Interviewer: A lone arginine sits on a strand amid the helices and loops of this site on DsrH, a sulfur relay protein from Shewanella.

The target sequence is: MILHLIQQSPNQDRALACCLPFVQNHDTIMLLGDSINALLLAEWQNRLQPLNVRMLTVDVQARGLTQRLSHCTQISYQEFVSLSLNHSKVISW

The starting nanobody is: QLQLVESGGGLVQAGGSMRLSCAASRNIFAKQSGWHRQAPGKQRELVAKIVNGTTYYADSVKGRFTISRDNTKNTVYLQMNSLKVEDTAVYYCAADDTADLLWYWGQGTQVTVSS

Here is the predicted structure of the unmutated complex.
Amino acid sequence: MILHLIQQSPNQDRALACCLPFVQNHDTIMLLGDSINALLLAEWQNRLQPLNVRMLTVDVQARGLTQRLSHCTQISYQEFVSLSLNHSKVISW
Amino acid sequence: QLQLVESGGGLVQAGGSMRLSCAASRNIFAKQSGWHRQAPGKQRELVAKIVNGTTYYADSVKGRFTISRDNTKNTVYLQMNSLKVEDTAVYYCAADDTADLLWYWGQGTQVTVSS
């Protein structure tokens, strides 16, 4: 089980695009900071839809996206720490 | 460890209805639970999910499928109405666990819609 960390949106770099081919069924994608903006793009909504994606509630709130991303799983920073500890490996892209 | 067990699949005629159940081995539906499906030769796709009481449906099933959750029974349901042949797939239950926040899958149940 790998936790994949993505910190920039797909219009800023290729991290998310390069990550996707390596994501397996038990893996988690953690979107941090501006990377949550990927879910405002229809292409990325479709590509991420079947995957286990998490984001921080504080990142969503800071960008005014609470309503827009209400269908996405949001976690606290404490839950993010627990998630990281429970995965066998953490990869930052 | 957490186990998710789907039931209720089988053969049904087009236009018919079917209800899938997903029972969890303990009371655990923390952040998200839902249903995915995979047809032969196709990628697995999200069908429906519940996130913090908010439901989401794939466009292909809106108005026909309803997801619900009974936390007292540790069970998530998928009510499928007006079934079409293209709904034929293996249906998988998925959820996170309150204890570890990891993502868990059931083994799947076959749904076959005949014309």

How should we read its variants?

Designer: Every structure and binding effect here is computed rather than measured. Each trial compares substitutions in the binder with the baseline, the best design so far. Numbering runs sequentially along each chain, following no antibody scheme.

Interviewer: Does Y56N, in CDR2, favour binding or disfavour it?

Designer: Neither, the prediction suggests. The tyrosine rests against target H71, while the shorter asparagine finds no lasting partner. New packing elsewhere, including binder L101 against target L83, may compensate. The baseline keeps Y56.

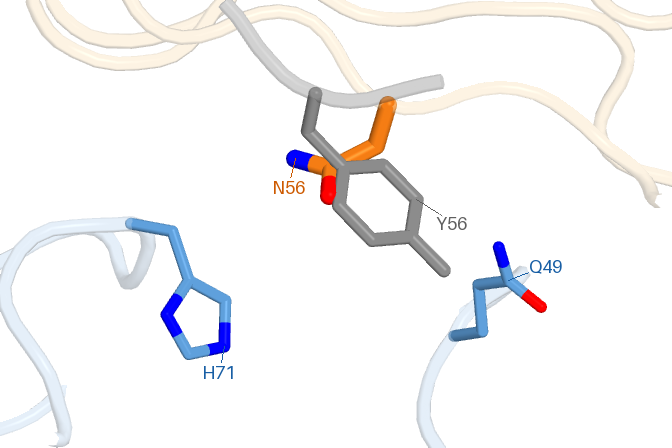
Y56N beside target Q49 and H71, with the old side chain gray, the new one orange and target residues blue. In every panel, a dashed line is a polar contact in that particular model; the text counts only contacts that most of the models share.

Interviewer: Following I28Y, in CDR1, how does the binder compare with the baseline?

Designer: It is predicted to bind better, and becomes the baseline. Neither residue steadily touches the target, so the effect may be indirect. Elsewhere, binder K31, L101 and W105 gain packing against target I75, L83 and H26, respectively.

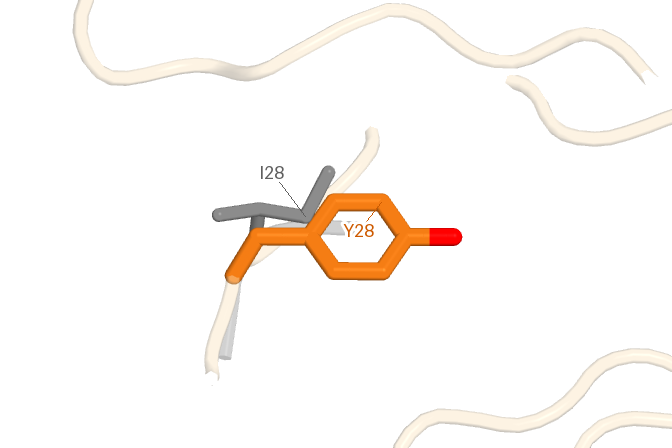
I28Y, with no target residue close enough to draw.

Interviewer: Should we consider Y28I+T98V a downgrade?

Designer: Yes, a predicted downgrade, so Y28 and T98 stay. Neither position engages the target before or after, but binder framework residue H36 loses its packing against target P50. Undoing the previous substitution could account for the drop, leaving the effect of T98V, in CDR3, unknown.

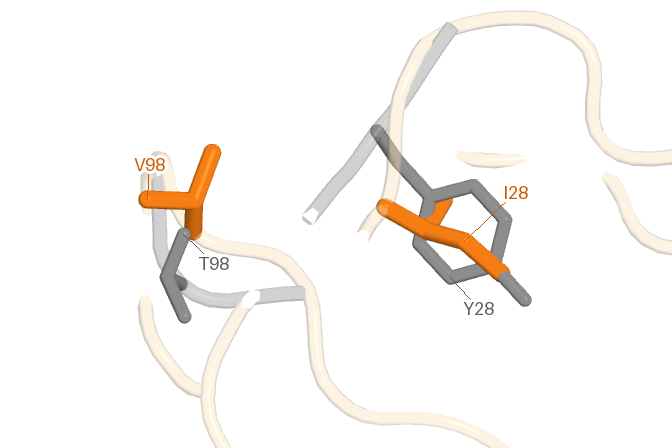
Y28I+T98V, with no target residue close enough to draw.

Interviewer: If F29D were made, would binding suffer?

Designer: No, it is expected to hold steady. This CDR1 position has no stable target contact as either an aromatic ring or an acid, which may explain its tolerance. The baseline is unchanged.

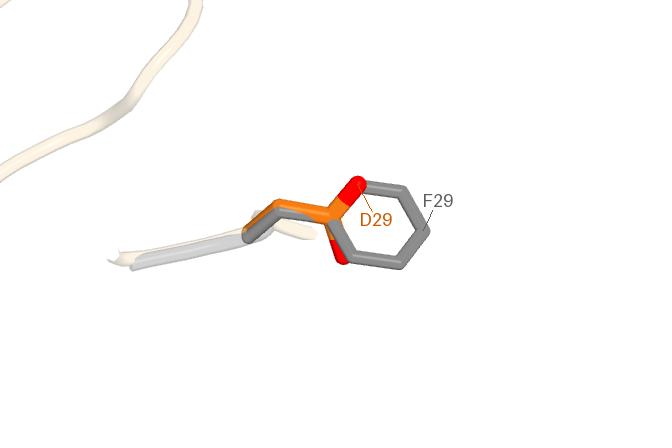
F29D, with no target residue near enough to show.

Interviewer: What's the binding outcome of L101F, in CDR3?

Designer: No meaningful shift is predicted, and L101 stays. Leucine lies against E79 and L83 on a target helix. Phenylalanine keeps that packing and also reaches target S82, so there seems to be room for a ring but little reward.

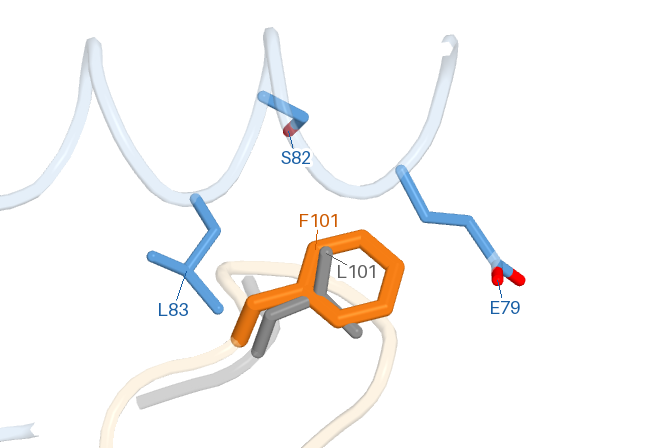
L101F with target E79, S82 and L83.

Interviewer: Does D96W, also in CDR3, favour binding or disfavour it?

Designer: It strongly disfavours it in the prediction. Binder D96 forms a salt bridge with target R54, the strand arginine. Tryptophan removes the negative charge and adds bulk, and the variant cannot be placed reliably on the target. D96 stays.

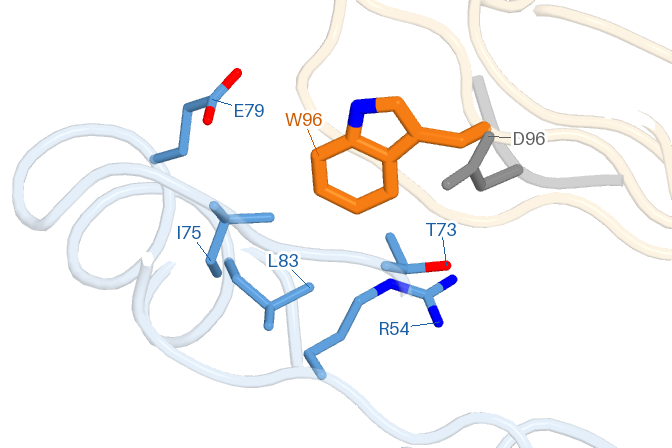
D96W with target R54, T73, I75, E79 and L83.

Interviewer: How does Y56L+D96Y compare with the baseline?

Designer: Its modelled binding is far worse, and neither substitution is kept. Binder Y56 has no steady partner in this baseline, whereas D96 pairs with target R54. The variant yields no trustworthy bound structure. Given D96W, losing the acid is the likelier cause, though this trial cannot separate the substitutions.

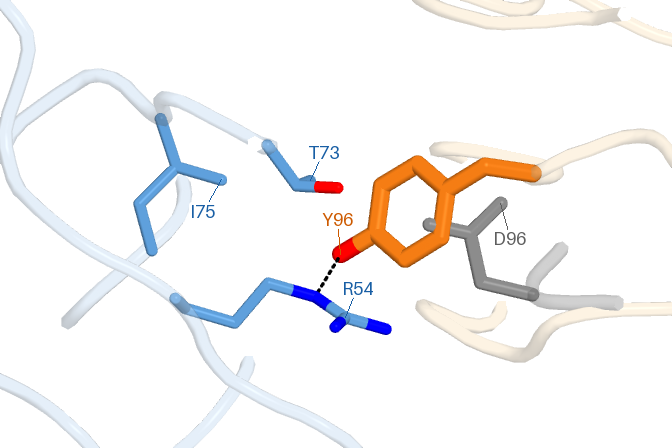
D96Y with target R54, T73 and I75.

Interviewer: Is W103S, in CDR3, a downgrade?

Designer: Yes, a computed downgrade, so W103 remains. Its broad ring lies against target N52, while serine only grazes target H26 and N52. The small side chain probably covers too little surface.

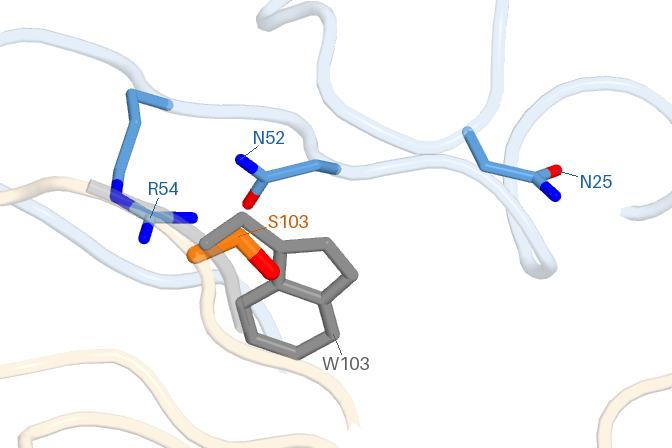
W103S with target N25, N52 and R54.

Interviewer: Would binding suffer with L101I?

Designer: Yes, predicted binding suffers badly, and leucine stays. Isoleucine still meets target E79 and L83, so the local contacts don't explain it. Elsewhere, binder L102 loses target H87, and binder K49 moves its hydrogen bond from the backbone of target H71 to that of Q49. Binder V51 and T54 gain packing against target C72 and H71, respectively. Since phenylalanine is tolerated, isoleucine's branching next to the backbone may be what shifts the fit.

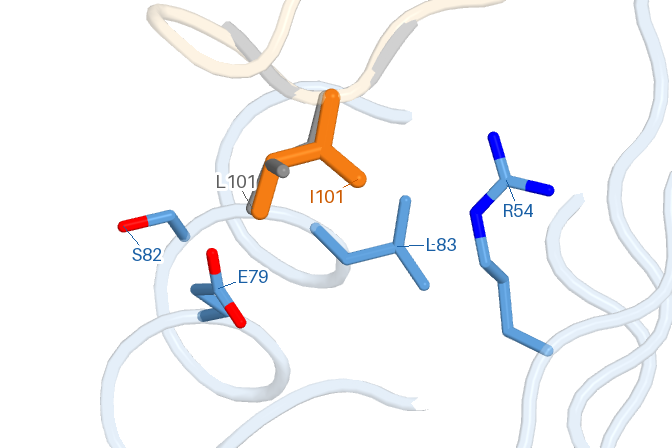
L101I with target R54, E79, S82 and L83.

Interviewer: What's the outcome of K31Y+T55P?

Designer: A predicted improvement, and both enter the baseline. In CDR1, K31 lies against target T73 and I75 and forms a salt bridge with E79. Tyrosine instead packs against target T73 and E79 and hydrogen-bonds to that glutamate. Position 55 has no steady contact either way, but proline may stiffen CDR2, where neighbouring Y56 gains a hydrogen bond to target S70. Neither substitution can be credited alone.

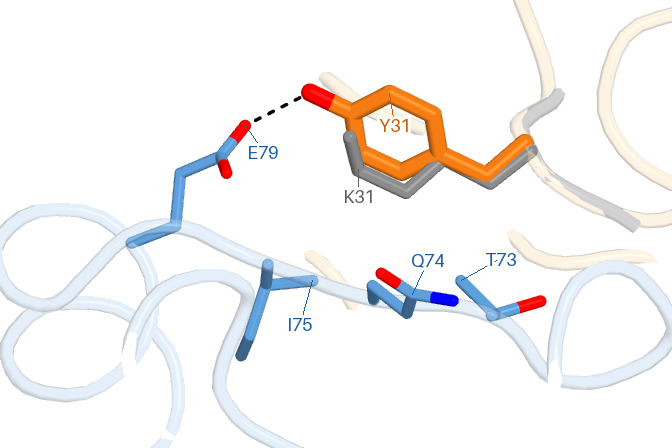
K31Y with target T73, Q74, I75 and E79.

Interviewer: Does L102Q, in CDR3, favour binding or disfavour it?

Designer: It is predicted to disfavour it heavily, so L102 stays. Leucine nestles against target M1, N86 and H87, while glutamine retains only M1. A polar amide seems a poor replacement for that hydrophobic packing.

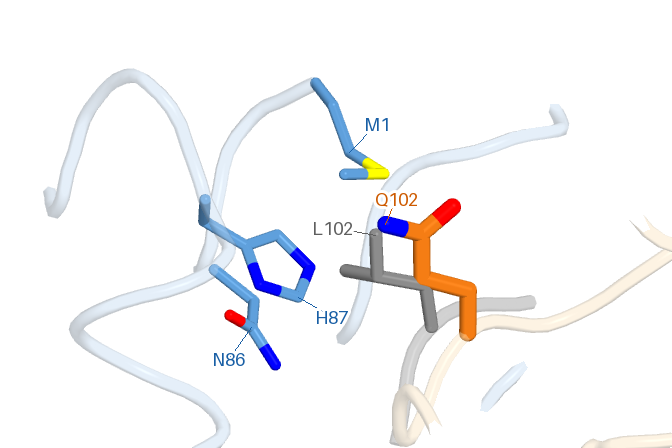
L102Q with target M1, N86 and H87.

Interviewer: Following Y56V, how does the binder compare?

Designer: It is expected to bind worse than the baseline, which stands. Y56 now hydrogen-bonds to target S70 and leans on H71, whereas valine merely brushes target Q49. Binder K49 again switches from the backbone of target H71 to that of Q49. The tyrosine may matter more than in the Y56N trial because it has since gained that hydrogen bond.

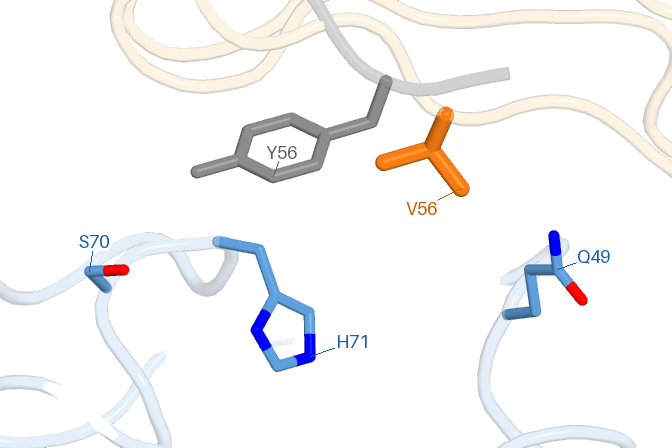
Y56V with target Q49, S70 and H71.

Interviewer: Should L102V count as a downgrade?

Designer: Yes, by prediction, and it is dropped. Valine keeps target M1 but loses N86 and H87, probably because it is too short. The penalty is milder than glutamine's, perhaps because valine is still hydrophobic.

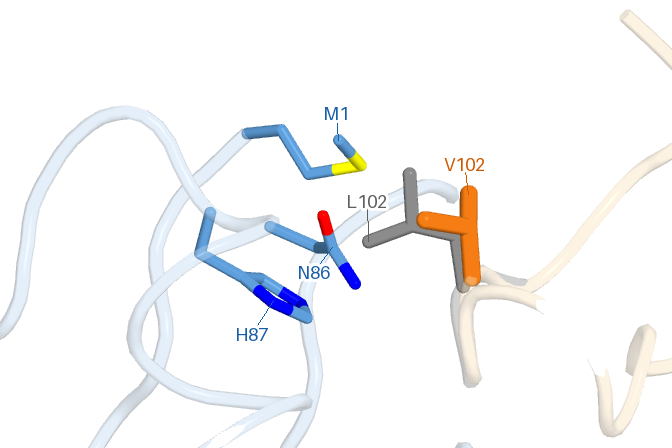
L102V with target M1, N86 and H87.

Interviewer: If K49A were made in CDR2, would binding suffer?

Designer: Yes, computed binding suffers severely, so K49 stays. The lysine hydrogen-bonds to the backbone of target H71, which alanine's methyl group cannot do. No dependable arrangement of the complex emerges.

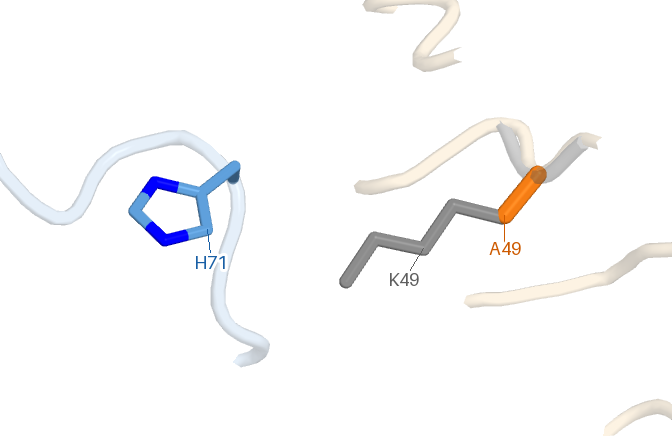
K49A laid onto the earlier design's pose, with target H71.

Interviewer: And what's the outcome of K49V?

Designer: A large predicted reduction, again leaving the baseline unchanged and the variant's placement uncertain. Valine offers more bulk than alanine but no side-chain donor for target H71. Lysine's reach and charged tip both plausibly matter.

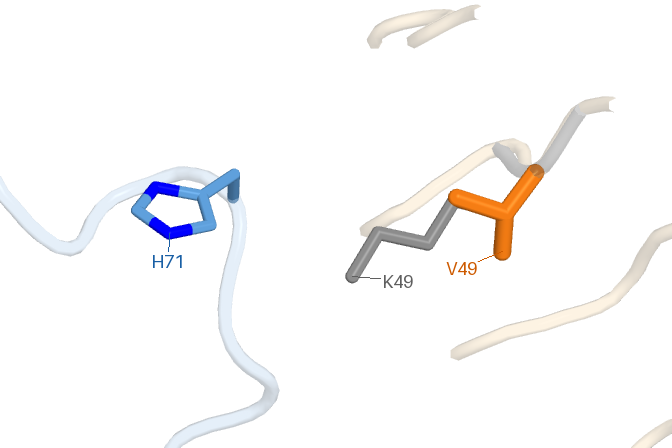
K49V laid onto the earlier design's pose, with target H71.

Interviewer: Does L102F+W103Y favour binding or disfavour it?

Designer: It sharply disfavours modelled binding, and neither is kept. Phenylalanine still meets target M1, N86 and H87, tyrosine still meets target N52, and the backbone of binder L101 gains a hydrogen bond to target R54. These contacts don't explain the loss or show which substitution is responsible.

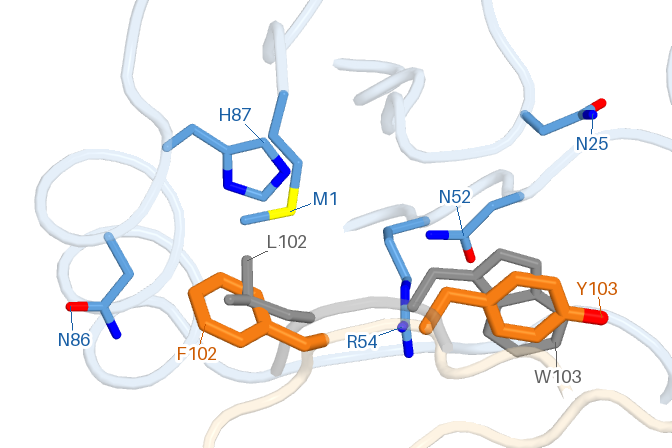
L102F+W103Y with target M1, N25, N52, R54, N86 and H87.

Interviewer: With Q32E, in CDR1, how does the binder compare?

Designer: It is predicted to bind better, and becomes the baseline. Glutamate preserves glutamine's hydrogen bond to target T73 and adds a salt bridge with target R54. The side chains are nearly the same shape, so the added charge beside that arginine probably supplies the gain.

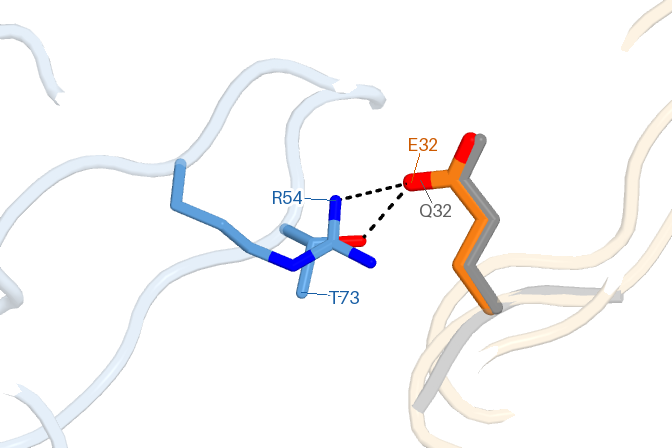
Q32E with target R54 and T73.

Interviewer: Is L102Y a downgrade from that baseline?

Designer: Yes, an expected downgrade, so leucine remains. Tyrosine keeps target M1 and N86 and hydrogen-bonds to the N86 backbone, but loses H87. The backbone of binder W103 also gains a hydrogen bond to target H26. These polar additions apparently cannot replace leucine's fit.

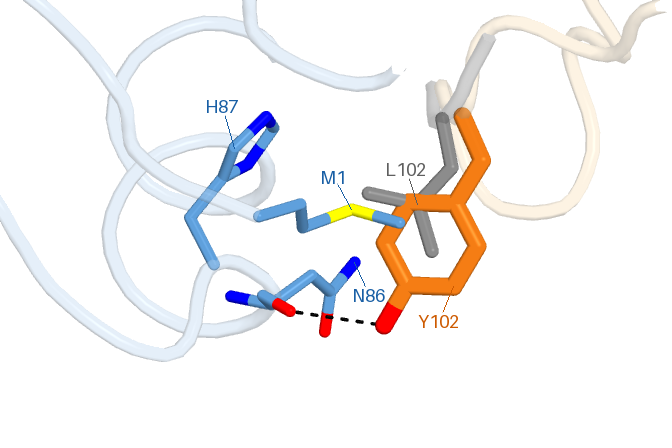
L102Y with target M1, N86 and H87.

Interviewer: Would binding suffer with Y31N+D100H?

Designer: Yes, it is predicted to suffer, and the baseline stands. Binder Y31 here covers target T73, I75 and E79 and hydrogen-bonds to E79, while asparagine retains only T73. In CDR3, position 100 bonds to target N86 through its own backbone with either side chain. That points toward the lost tyrosine, although neither substitution is tested alone.

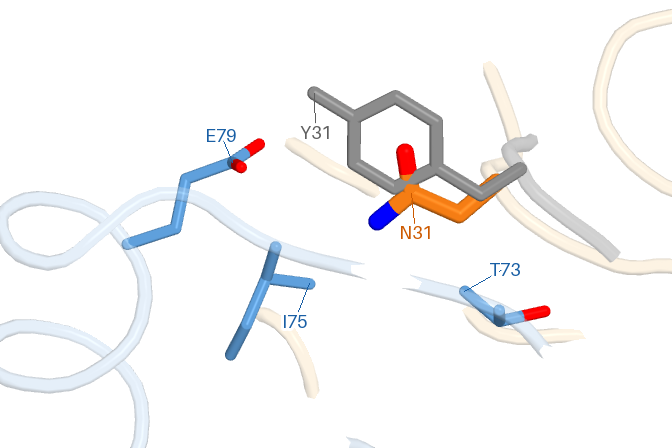
Y31N with target T73, I75 and E79.

Interviewer: Which design ranks best overall?

Designer: The one carrying I28Y+K31Y+Q32E+T55P. It is predicted to bind far better than the start, with a confidently modelled interface.

Its sequence is: QLQLVESGGGLVQAGGSMRLSCAASRNYFAYESGWHRQAPGKQRELVAKIVNGTPYYADSVKGRFTISRDNTKNTVYLQMNSLKVEDTAVYYCAADDTADLLWYWGQGTQVTVSS

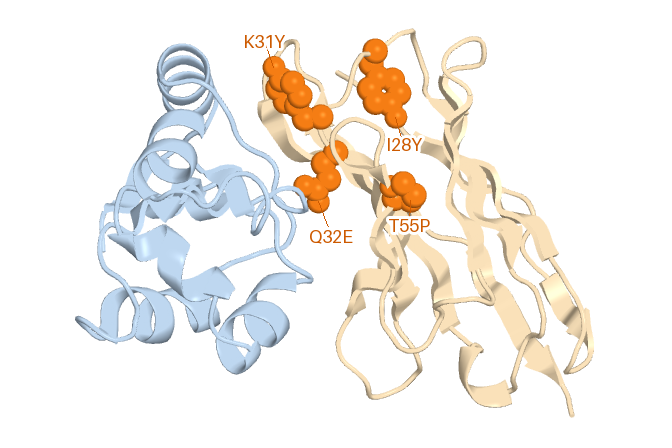
The whole final complex, with the target pale blue, the binder pale orange and side chains that differ from the start as orange spheres.

Interviewer: What does this target want from a binder?

Designer: The predictions favour acids at binder positions 32 and 96, both pairing with target R54. Along the target loop from S70 to I75, they favour binder K49 reaching the backbone, and tyrosines at 31 and 56 combining packing with hydrogen bonds, though Y31 shows its gain only alongside P55. Binder Y28 seems to help indirectly.

In CDR3, they favour leucine or phenylalanine at 101 against the target helix, leucine at 102 against target M1, N86 and H87, and tryptophan at 103 over target N52.

They argue against aromatics at binder position 96, short nonpolar residues at 49, valine at 56, isoleucine at 101 and serine at 103. At 102, the shorter, more polar and bulkier replacements tested alone all fall behind leucine.